Side-chain changes in a minibinder against a bacterial PIN domain-containing protein

The target, a bacterial PIN domain-containing protein, has the sequence: MRVLVSDASILIELARWSLLEALFKLPFEFAVPDALYEDELIDLGEIDRNQLKELGLRVESLDAQDMAQAIAYQTARPKLTFHDCLAVTLAVKNNWPLLTGDKRMRALADEERIEVHGVLWIIDRFAEHRIVRRPTLAKVLRGMLDDPRTRLPHAEVRRRLEVLIGKKGG

The starting design, a minibinder of 66 residues, has the sequence: NNDDGDDDDEFRRYLLRIFAEVLSYMLRKLKRMIKEEKAGKISAEEVINYIDQIIIVVEVMKKRMQ

Structure prediction before any mutation:
């Protein structure tokens, strides 16, 4: 089964739209660095972080070599946080895809030749595997267009919305 | 003293912030591991191995500060 490393923002976004439990019904495994789990997955609204482990979230320990690599990444890219750099380090170490909406994390992952996906990729997988009903996904996408906290490219959101309602590709 | 080293000083302060964050995390994890060892959940060897990992990270930090 394929493993994907997630940053905290993807998990928090999914929680905001009540899609976090559905994530673990996909035919993938999801992993985070233990530092990210301990420091950034504190407030997920209705879901406690211990529930994420019960749902199957992999919490991965990082060793000194991994810490040194993360330090090197952050030193070269000061706009990334320590937790961002650990997530990229974990992904690169294992050759696992990275889930992030952060363009700076994407740029680093691209340099390391790591496959990168955002939350819209997850929405596509929910539809593909029929984990979440299409009307529900359409409602979420419409909500994302209207939410100023969501920083997604509107053209990409609208394209997916059109597919979900059966127009031009559906 | 001040003007000649402004960029280097700012970089060193930034590097120290990174190191502090890393060490803070590793020491908090060490505390948790000591509690687990006391409860019989992990071995003393596992705790010692993690202390060795912290030492390695400190050596990396020392090297970057030279």
């Amino acid at each position: 089964m394929r493993v994907l490393v997630s940053d905290a923002s993807i998990l928090i976004e999914l929680a905001r739209w009540s899609l976090l439990e559905a994530l673990f019904k996909l035919p993938f495994e999801f992993a985070v660095p233990d530092a990210l789990y301990e420091d950034e997955l504190i407030d997920l609204g209705e879901i406690d972080r211990n529930q994420l482990k019960e749902l199957g979230l992999r919490v991965e320990s990082l060793d000194a070599q991994d810490m040194a690599q993360a330090i090197a990444y952050q030193t070269a890219r000061p706009k990334l946080t320590f937790h961002d750099c650990l997530a990229v380090t974990l992904a690169v170490k294992n050759n696992w895809p990275l889930l992030t909406g952060d363009k700076r994390m994407r740029a680093l992952a691209d340099e390391e030749r790591i496959e990168v996906h955002g939350v819209l990729w997850i929405i596509d997988r929910f539809a593909e595997h029929r984990i979440v009903r299409r009307p529900t996904l359409a409602k979420v996408l419409r909500g994302m267009l209207d939410d100023p906290r969501t920083r997604l490219p509107h053209a990409e959101v609208r394209r997916r919305l059109e597919v979900l309602i059966g127009k031009k590709g559906g | 003293n001040n003007d000649d080293g402004d960029d280097d000083d700012e970089f060193r302060r930034y590097l120290l912030r990174i190191f502090a964050e890393v060490l803070s995390y590793m020491l908090r994890k060490l505390k948790r591991m000591i509690k687990e060892e006391k409860a019989g959940k992990i071995s003393a060897e596992e705790v010692i191995n993690y202390i060795d990992q912290i030492i390695i990270v400190v050596e990396v930090m020392k090297k970057r500060m030279q």

The site is largely helical. The target's A64, M67, A68, I71, A72 and F82 form a nonpolar surface, with Q74, T75 and the loop residue P78 toward one end and the acidic D34, E38 and D39 toward the other. The binder's first helix brings F11, Y14, I18, F19, E21, V22 and Y25 to the site, followed by the basic R28, K29 and R32. Its second helix contributes Q53, I56, V57, V60 and R64.

All structures and effects described here come from structure prediction, and no binding was measured. Each design is made from, and compared with, the best one so far, called the template.

The first design changes R to H at position 32 and scores far below the template. The arginine, on the first helix, lies against the target's E38 and forms a salt bridge with it. Histidine is shorter and mostly uncharged at neutral pH, so it is probably a weak substitute, and the binder can no longer be placed with confidence.

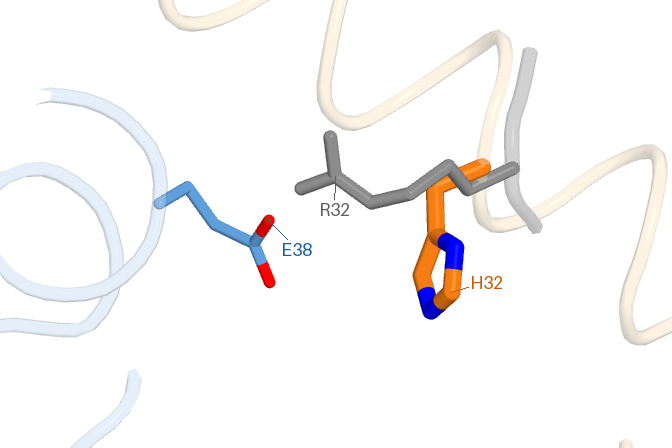
R to H at position 32 near the target's E38, with the old side chain gray, the new one orange and target residues blue. Each close-up shows one of several predicted models, with close polar atoms joined by dashes; the discussion ignores those that don't recur across predictions.

Changing R to E at position 32 also gives a much poorer predicted binder. No reliable complex emerges, but the chemistry suggests a cause: a carboxylate replaces the positive partner of the target's E38, in a region already rich in negative charge.

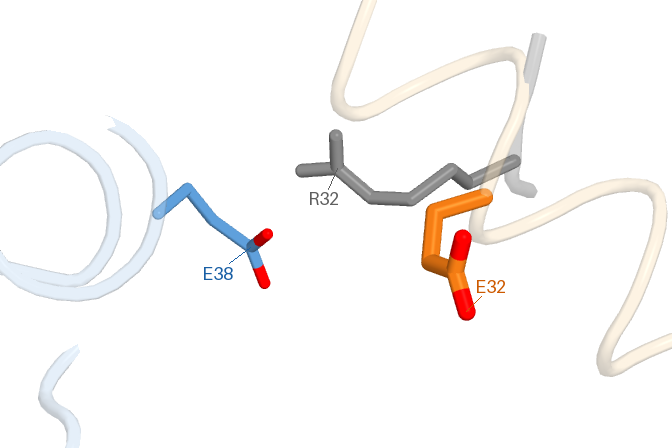
R to E at position 32, with the target's E38.

One turn back along the helix, R to Y at position 28 is predicted to diminish binding greatly. The arginine forms a salt bridge with the target's D39. Tyrosine can donate a hydrogen bond but has no positive charge, which may be why the binder's position becomes uncertain.

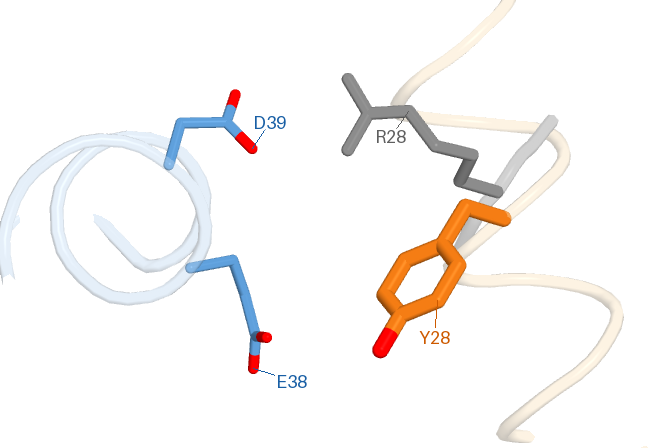
R to Y at position 28, with the target's E38 and D39.

With F to E at position 19, the design underperforms in silico. The phenylalanine, midway along the first helix, rests on the target's I71, whereas the glutamate finds no lasting partner. A charged group is likely a poor match for this nonpolar surface. Farther along, the binder's K29 also loses its hydrogen bond to the target's S61.

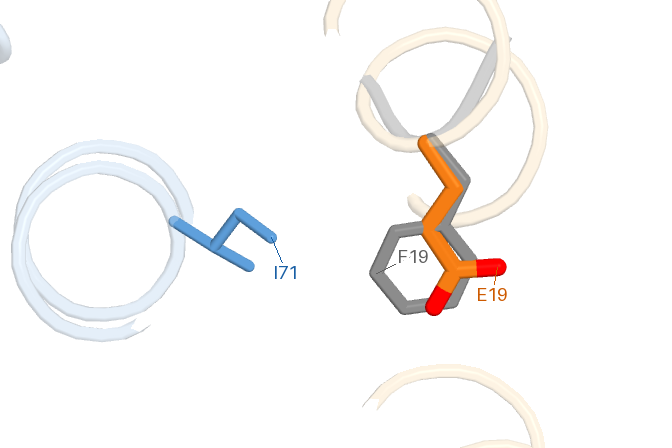
F to E at position 19, with the target's I71.

The next design combines F to Y at position 19 with I to M at position 56, and it scores below the template. The original residues touch the target's I71 and A64, respectively. One change adds a polar hydroxyl, and the other puts a flexible chain in place of a branched one on the second helix. Either could disturb packing, but the predicted arrangement is too uncertain to tell.

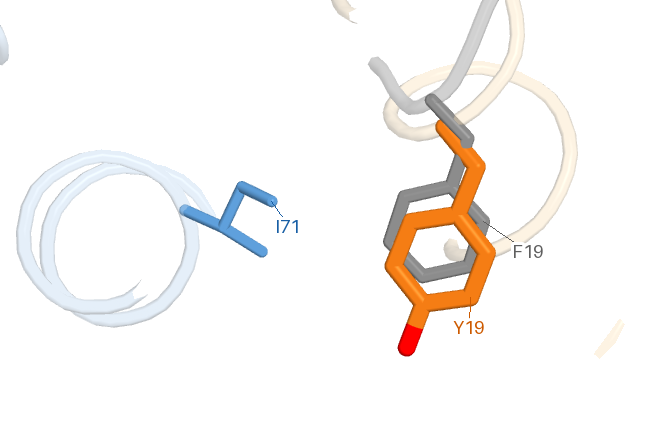
F to Y at position 19, with the target's I71.

Y to F at position 14 is predicted to boost binding greatly, and this design becomes the template. The tyrosine, early in the first helix, lies against the target's Q74 and P78 and hydrogen-bonds to their backbone. Phenylalanine gives up that bonding and settles against T75 and P78, while the binder's M26 gains contact with the target's M67. A plausible reading is that the ring sits better without a hydroxyl to accommodate. An interfacial hydrogen bond is not always a net gain, since its partners must first give up their bonds to water.

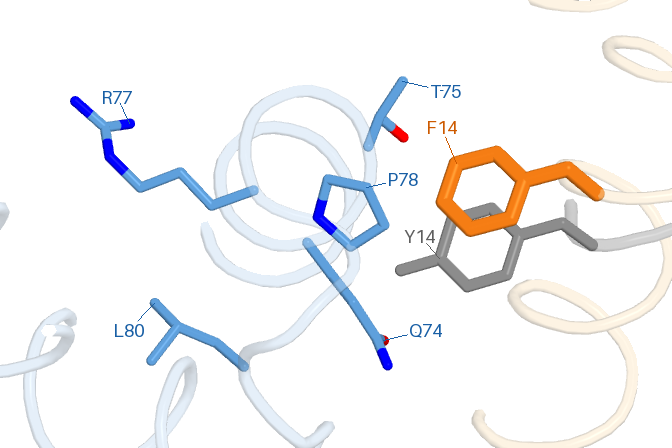
Y to F at position 14, with the target's Q74, T75, R77, P78 and L80.

Near the end of the second helix, R to Y at position 64 yields a better predicted binder and is carried forward. In the template, the arginine now lies against the target's I71 and A72, both nonpolar. Tyrosine keeps the contact with I71, and the binder's M61 comes to rest on that residue too. An aromatic ring probably suits this surface better than a charged group with no acidic partner.

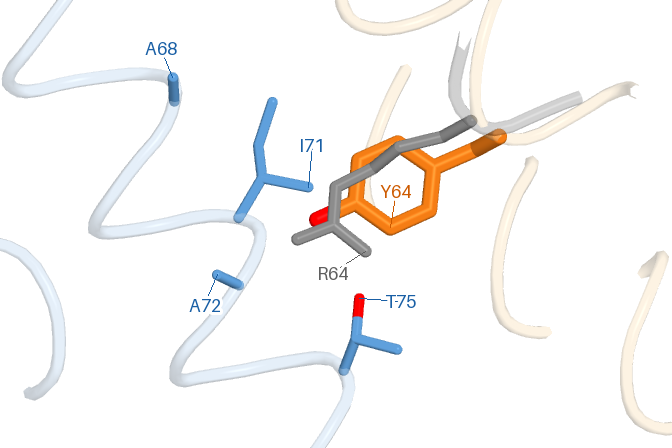
R to Y at position 64, with the target's A68, I71, A72 and T75.

Together, L to M at position 15 and M to F at position 26 score far below the template. Both lie on the first helix. Residue 15 only grazes the target's T75 before and after, and residue 26 stays against the target's M67. Elsewhere, the binder's F14 gains contact with the target's Q74, while its Y25 loses contact with the target's F82. The stiffer ring at 26 might displace its neighbor, but these modest shifts do not clearly explain so large a loss, and neither change is tested alone.

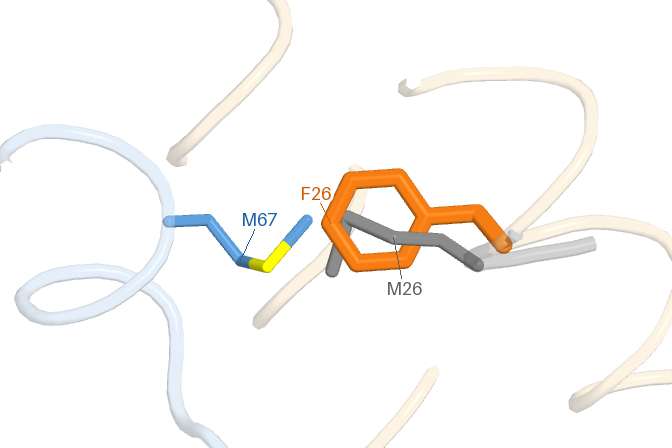
M to F at position 26, with the target's M67.

K to A at position 31 leaves predicted binding about the same, and the template is kept. Neither side chain makes a persistent contact with the target. Although this lysine sits among the basic residues of the first helix, its charge appears dispensable, presumably because it has no partner across the interface.

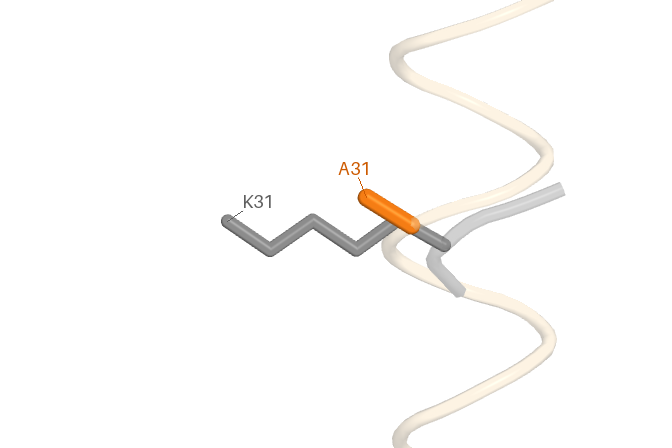
K to A at position 31, with no target residue close enough to be drawn.

A design with V to L at position 22 and Y to D at position 64 underperforms by a wide margin in silico. In the template, the valine touches the target's I71 and F82, and the tyrosine also rests on I71. Leucine may crowd the first spot, and aspartate brings a charge to the second. With no trustworthy placement of the binder, the two effects cannot be separated.

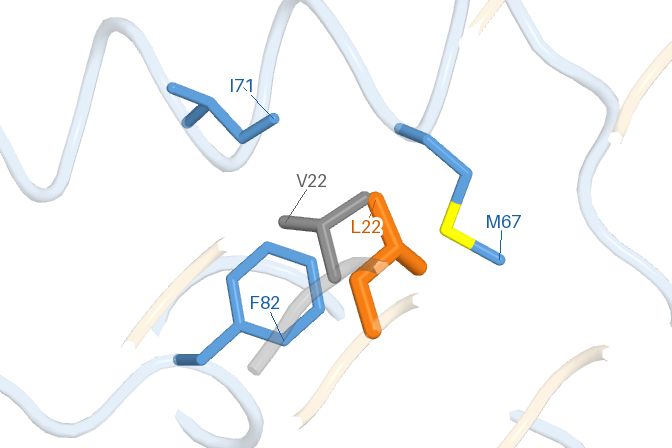
V to L at position 22, with the target's M67, I71 and F82.

R to E at position 32, now made in the template carrying F14 and Y64, is again predicted to diminish binding sharply. Here the arginine lies against the target's E38 without a steady salt bridge, and the glutamate makes no lasting contact. The result suggests that a long, positive side chain is valuable beside this acidic patch even without a fixed ion pair.

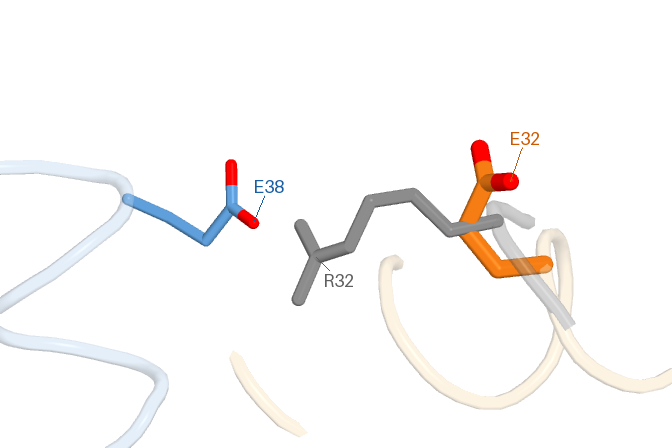
R to E at position 32 in the later template, with the target's E38.

Changing Y to P at position 64 makes a far poorer predicted binder. The tyrosine's contact with the target's I71 disappears, and proline offers none in return. Proline also lacks the backbone NH used in helical hydrogen bonding, so it may fray the end of the second helix.

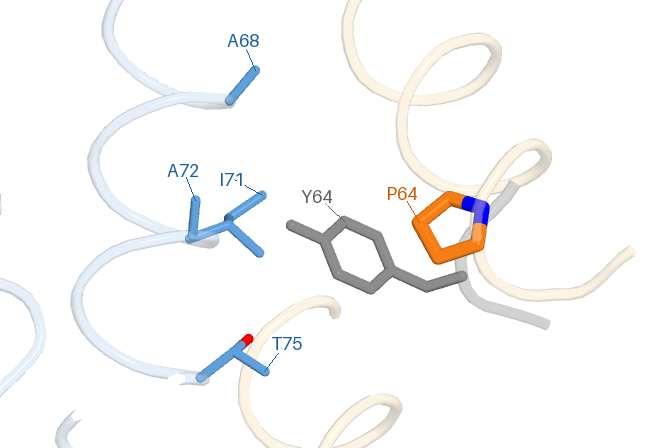
Y to P at position 64, with the target's A68, I71, A72 and T75.

The design with K to I at position 29 scores far below the template. The lysine reaches from the first helix to form a salt bridge with the target's D34. Isoleucine can offer that carboxylate neither charge nor a hydrogen bond, a likely reason why no dependable complex is predicted.

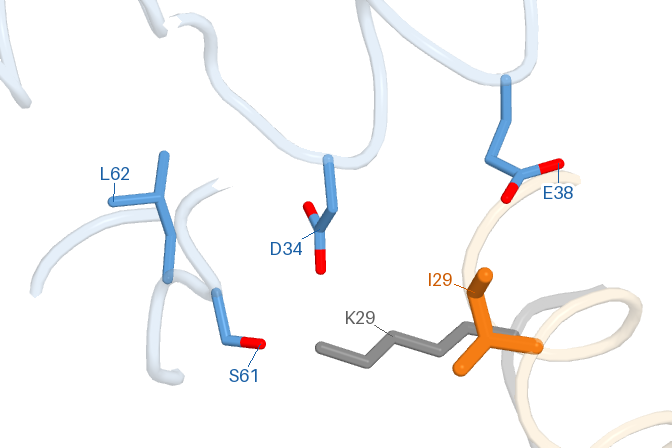
K to I at position 29, with the target's D34, E38, S61 and L62.

With R to F at position 17, the design scores about level with the template and is not carried forward. This position on the first helix is near the target's Q74, but neither residue engages the target consistently. An added aromatic ring seems to bring little when it has no surface to lie against.

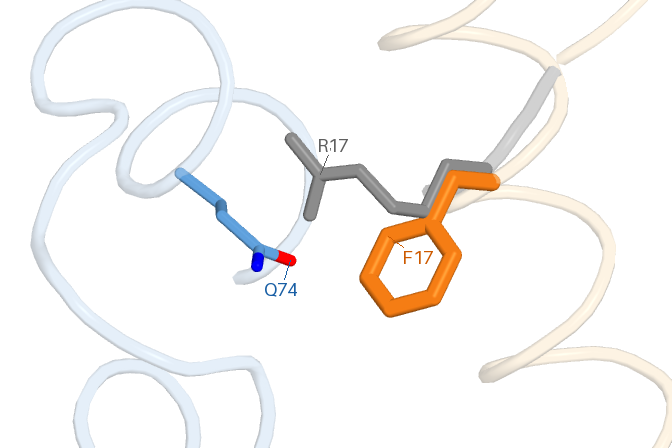
R to F at position 17, with the target's Q74.

K to Y at position 29 is predicted to diminish binding severely. As with isoleucine, the charge that pairs with the target's D34 is removed, and the binder's placement becomes doubtful. A hydroxyl on a rigid ring apparently cannot stand in for an ammonium group on a flexible chain.

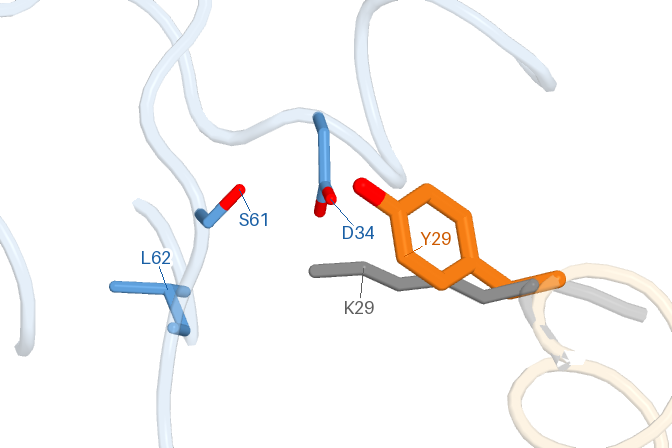
K to Y at position 29, laid onto the earlier design's pose, with the target's D34, S61 and L62.

Combining Y to W at position 25 with D to N at position 52 gives a design that outperforms the template in silico and replaces it. The tyrosine, on the first helix, hydrogen-bonds to the target's D34 and lies against A35, M67 and F82. Tryptophan loses the hydrogen bond and the M67 contact, but spreads across D34, A35, E38 and F82. Residue 52, on the second helix, has no regular contact with the target in either form. The broader ring is a plausible source of the gain, though removing a negative charge could also help against an acidic site, and neither change is isolated.

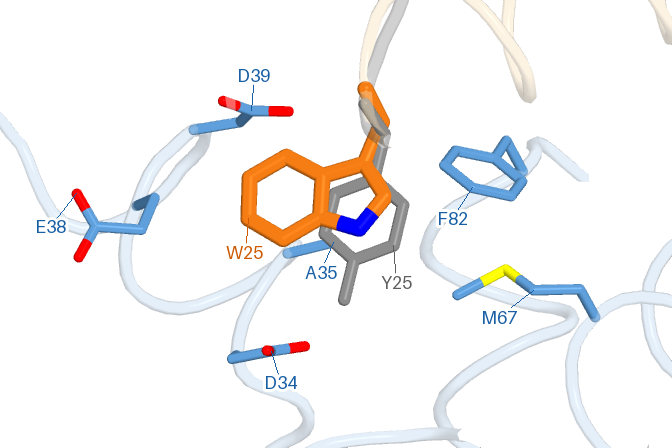
Y to W at position 25, with the target's D34, A35, E38, D39, M67 and F82.

K to H at position 29, made with I to E at position 56, produces a much poorer predicted binder. The template's lysine pairs with the target's D34, and its isoleucine covers the target's A64. The new complex is too uncertain to read. Losing the positive charge fits the earlier results at 29, but a carboxylate beside a nonpolar alanine could be costly as well.

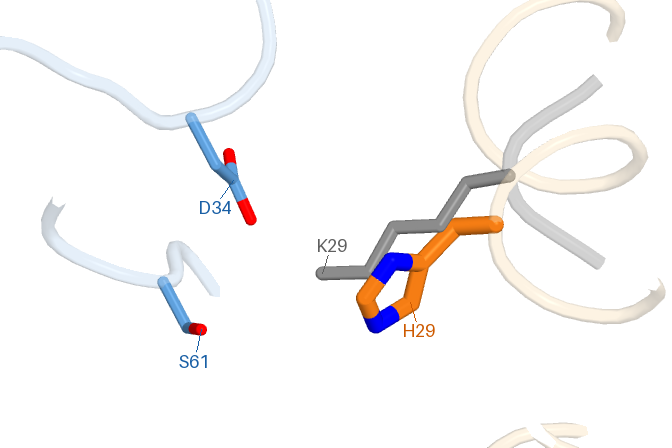
K to H at position 29, with the target's D34 and S61.

The pairing of K to R at position 29 and Y to I at position 64 also scores far below the template, with no convincing binding geometry. Arginine keeps the charge that lysine offers the target's D34, but in a larger, flatter group. Isoleucine is nonpolar, but may not reach the target's I71 as tyrosine does. Either could be responsible, so this design does not show that arginine alone is unsuitable.

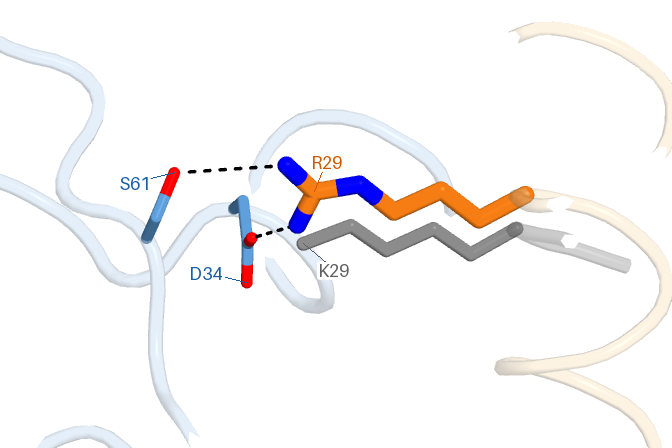
K to R at position 29, with the target's D34 and S61.

The best design overall carries Y to F at position 14, Y to W at position 25, D to N at position 52 and R to Y at position 64. It is a far better predicted binder than the starting design, and its interface is modelled with confidence. Its sequence is: NNDDGDDDDEFRRFLLRIFAEVLSWMLRKLKRMIKEEKAGKISAEEVINYINQIIIVVEVMKKYMQ

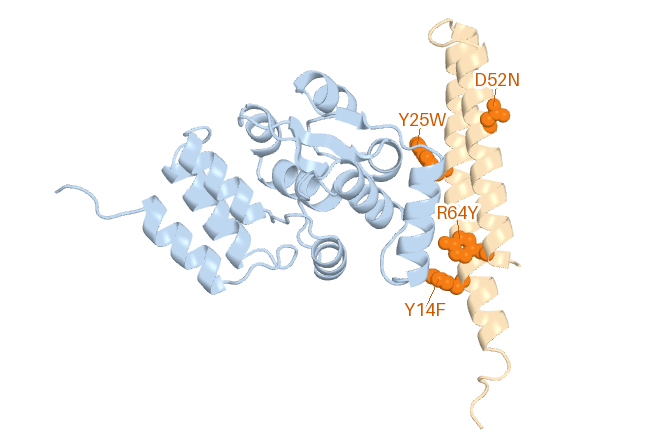
The whole final complex, with the target pale blue, the binder pale orange and the side chains that differ from the start as orange spheres.

Against this target, the predictions favor a nonpolar contact surface with positive charge at one end. On the binder's first helix, F11 and F14 cover the target's T75 and P78, with phenylalanine strongly preferred to tyrosine at 14. The binder's I18, V22 and M26 meet the target's I71, F82 and M67, and its E21 also lies against F82. Tryptophan at 25, tested only alongside N52, spans F82 and the acidic patch. On the second helix, Q53 hydrogen-bonds to the backbone of the target's A64, while I56, V57, V60, M61 and Y64 follow the nonpolar surface from A64 to I71, with an aromatic ring favored at 64.

At the charged end, the predictions favor keeping the binder's R28, K29 and R32 opposite the target's D39, D34 and E38, respectively. They argue against neutral replacements there, glutamate at 19 or 32, and proline at 64. Larger side chains at 22 and 26 call for caution, though they were tried only in combination with other changes. Positions 17 and 31 tolerate the substitutions tried, with no predicted gain.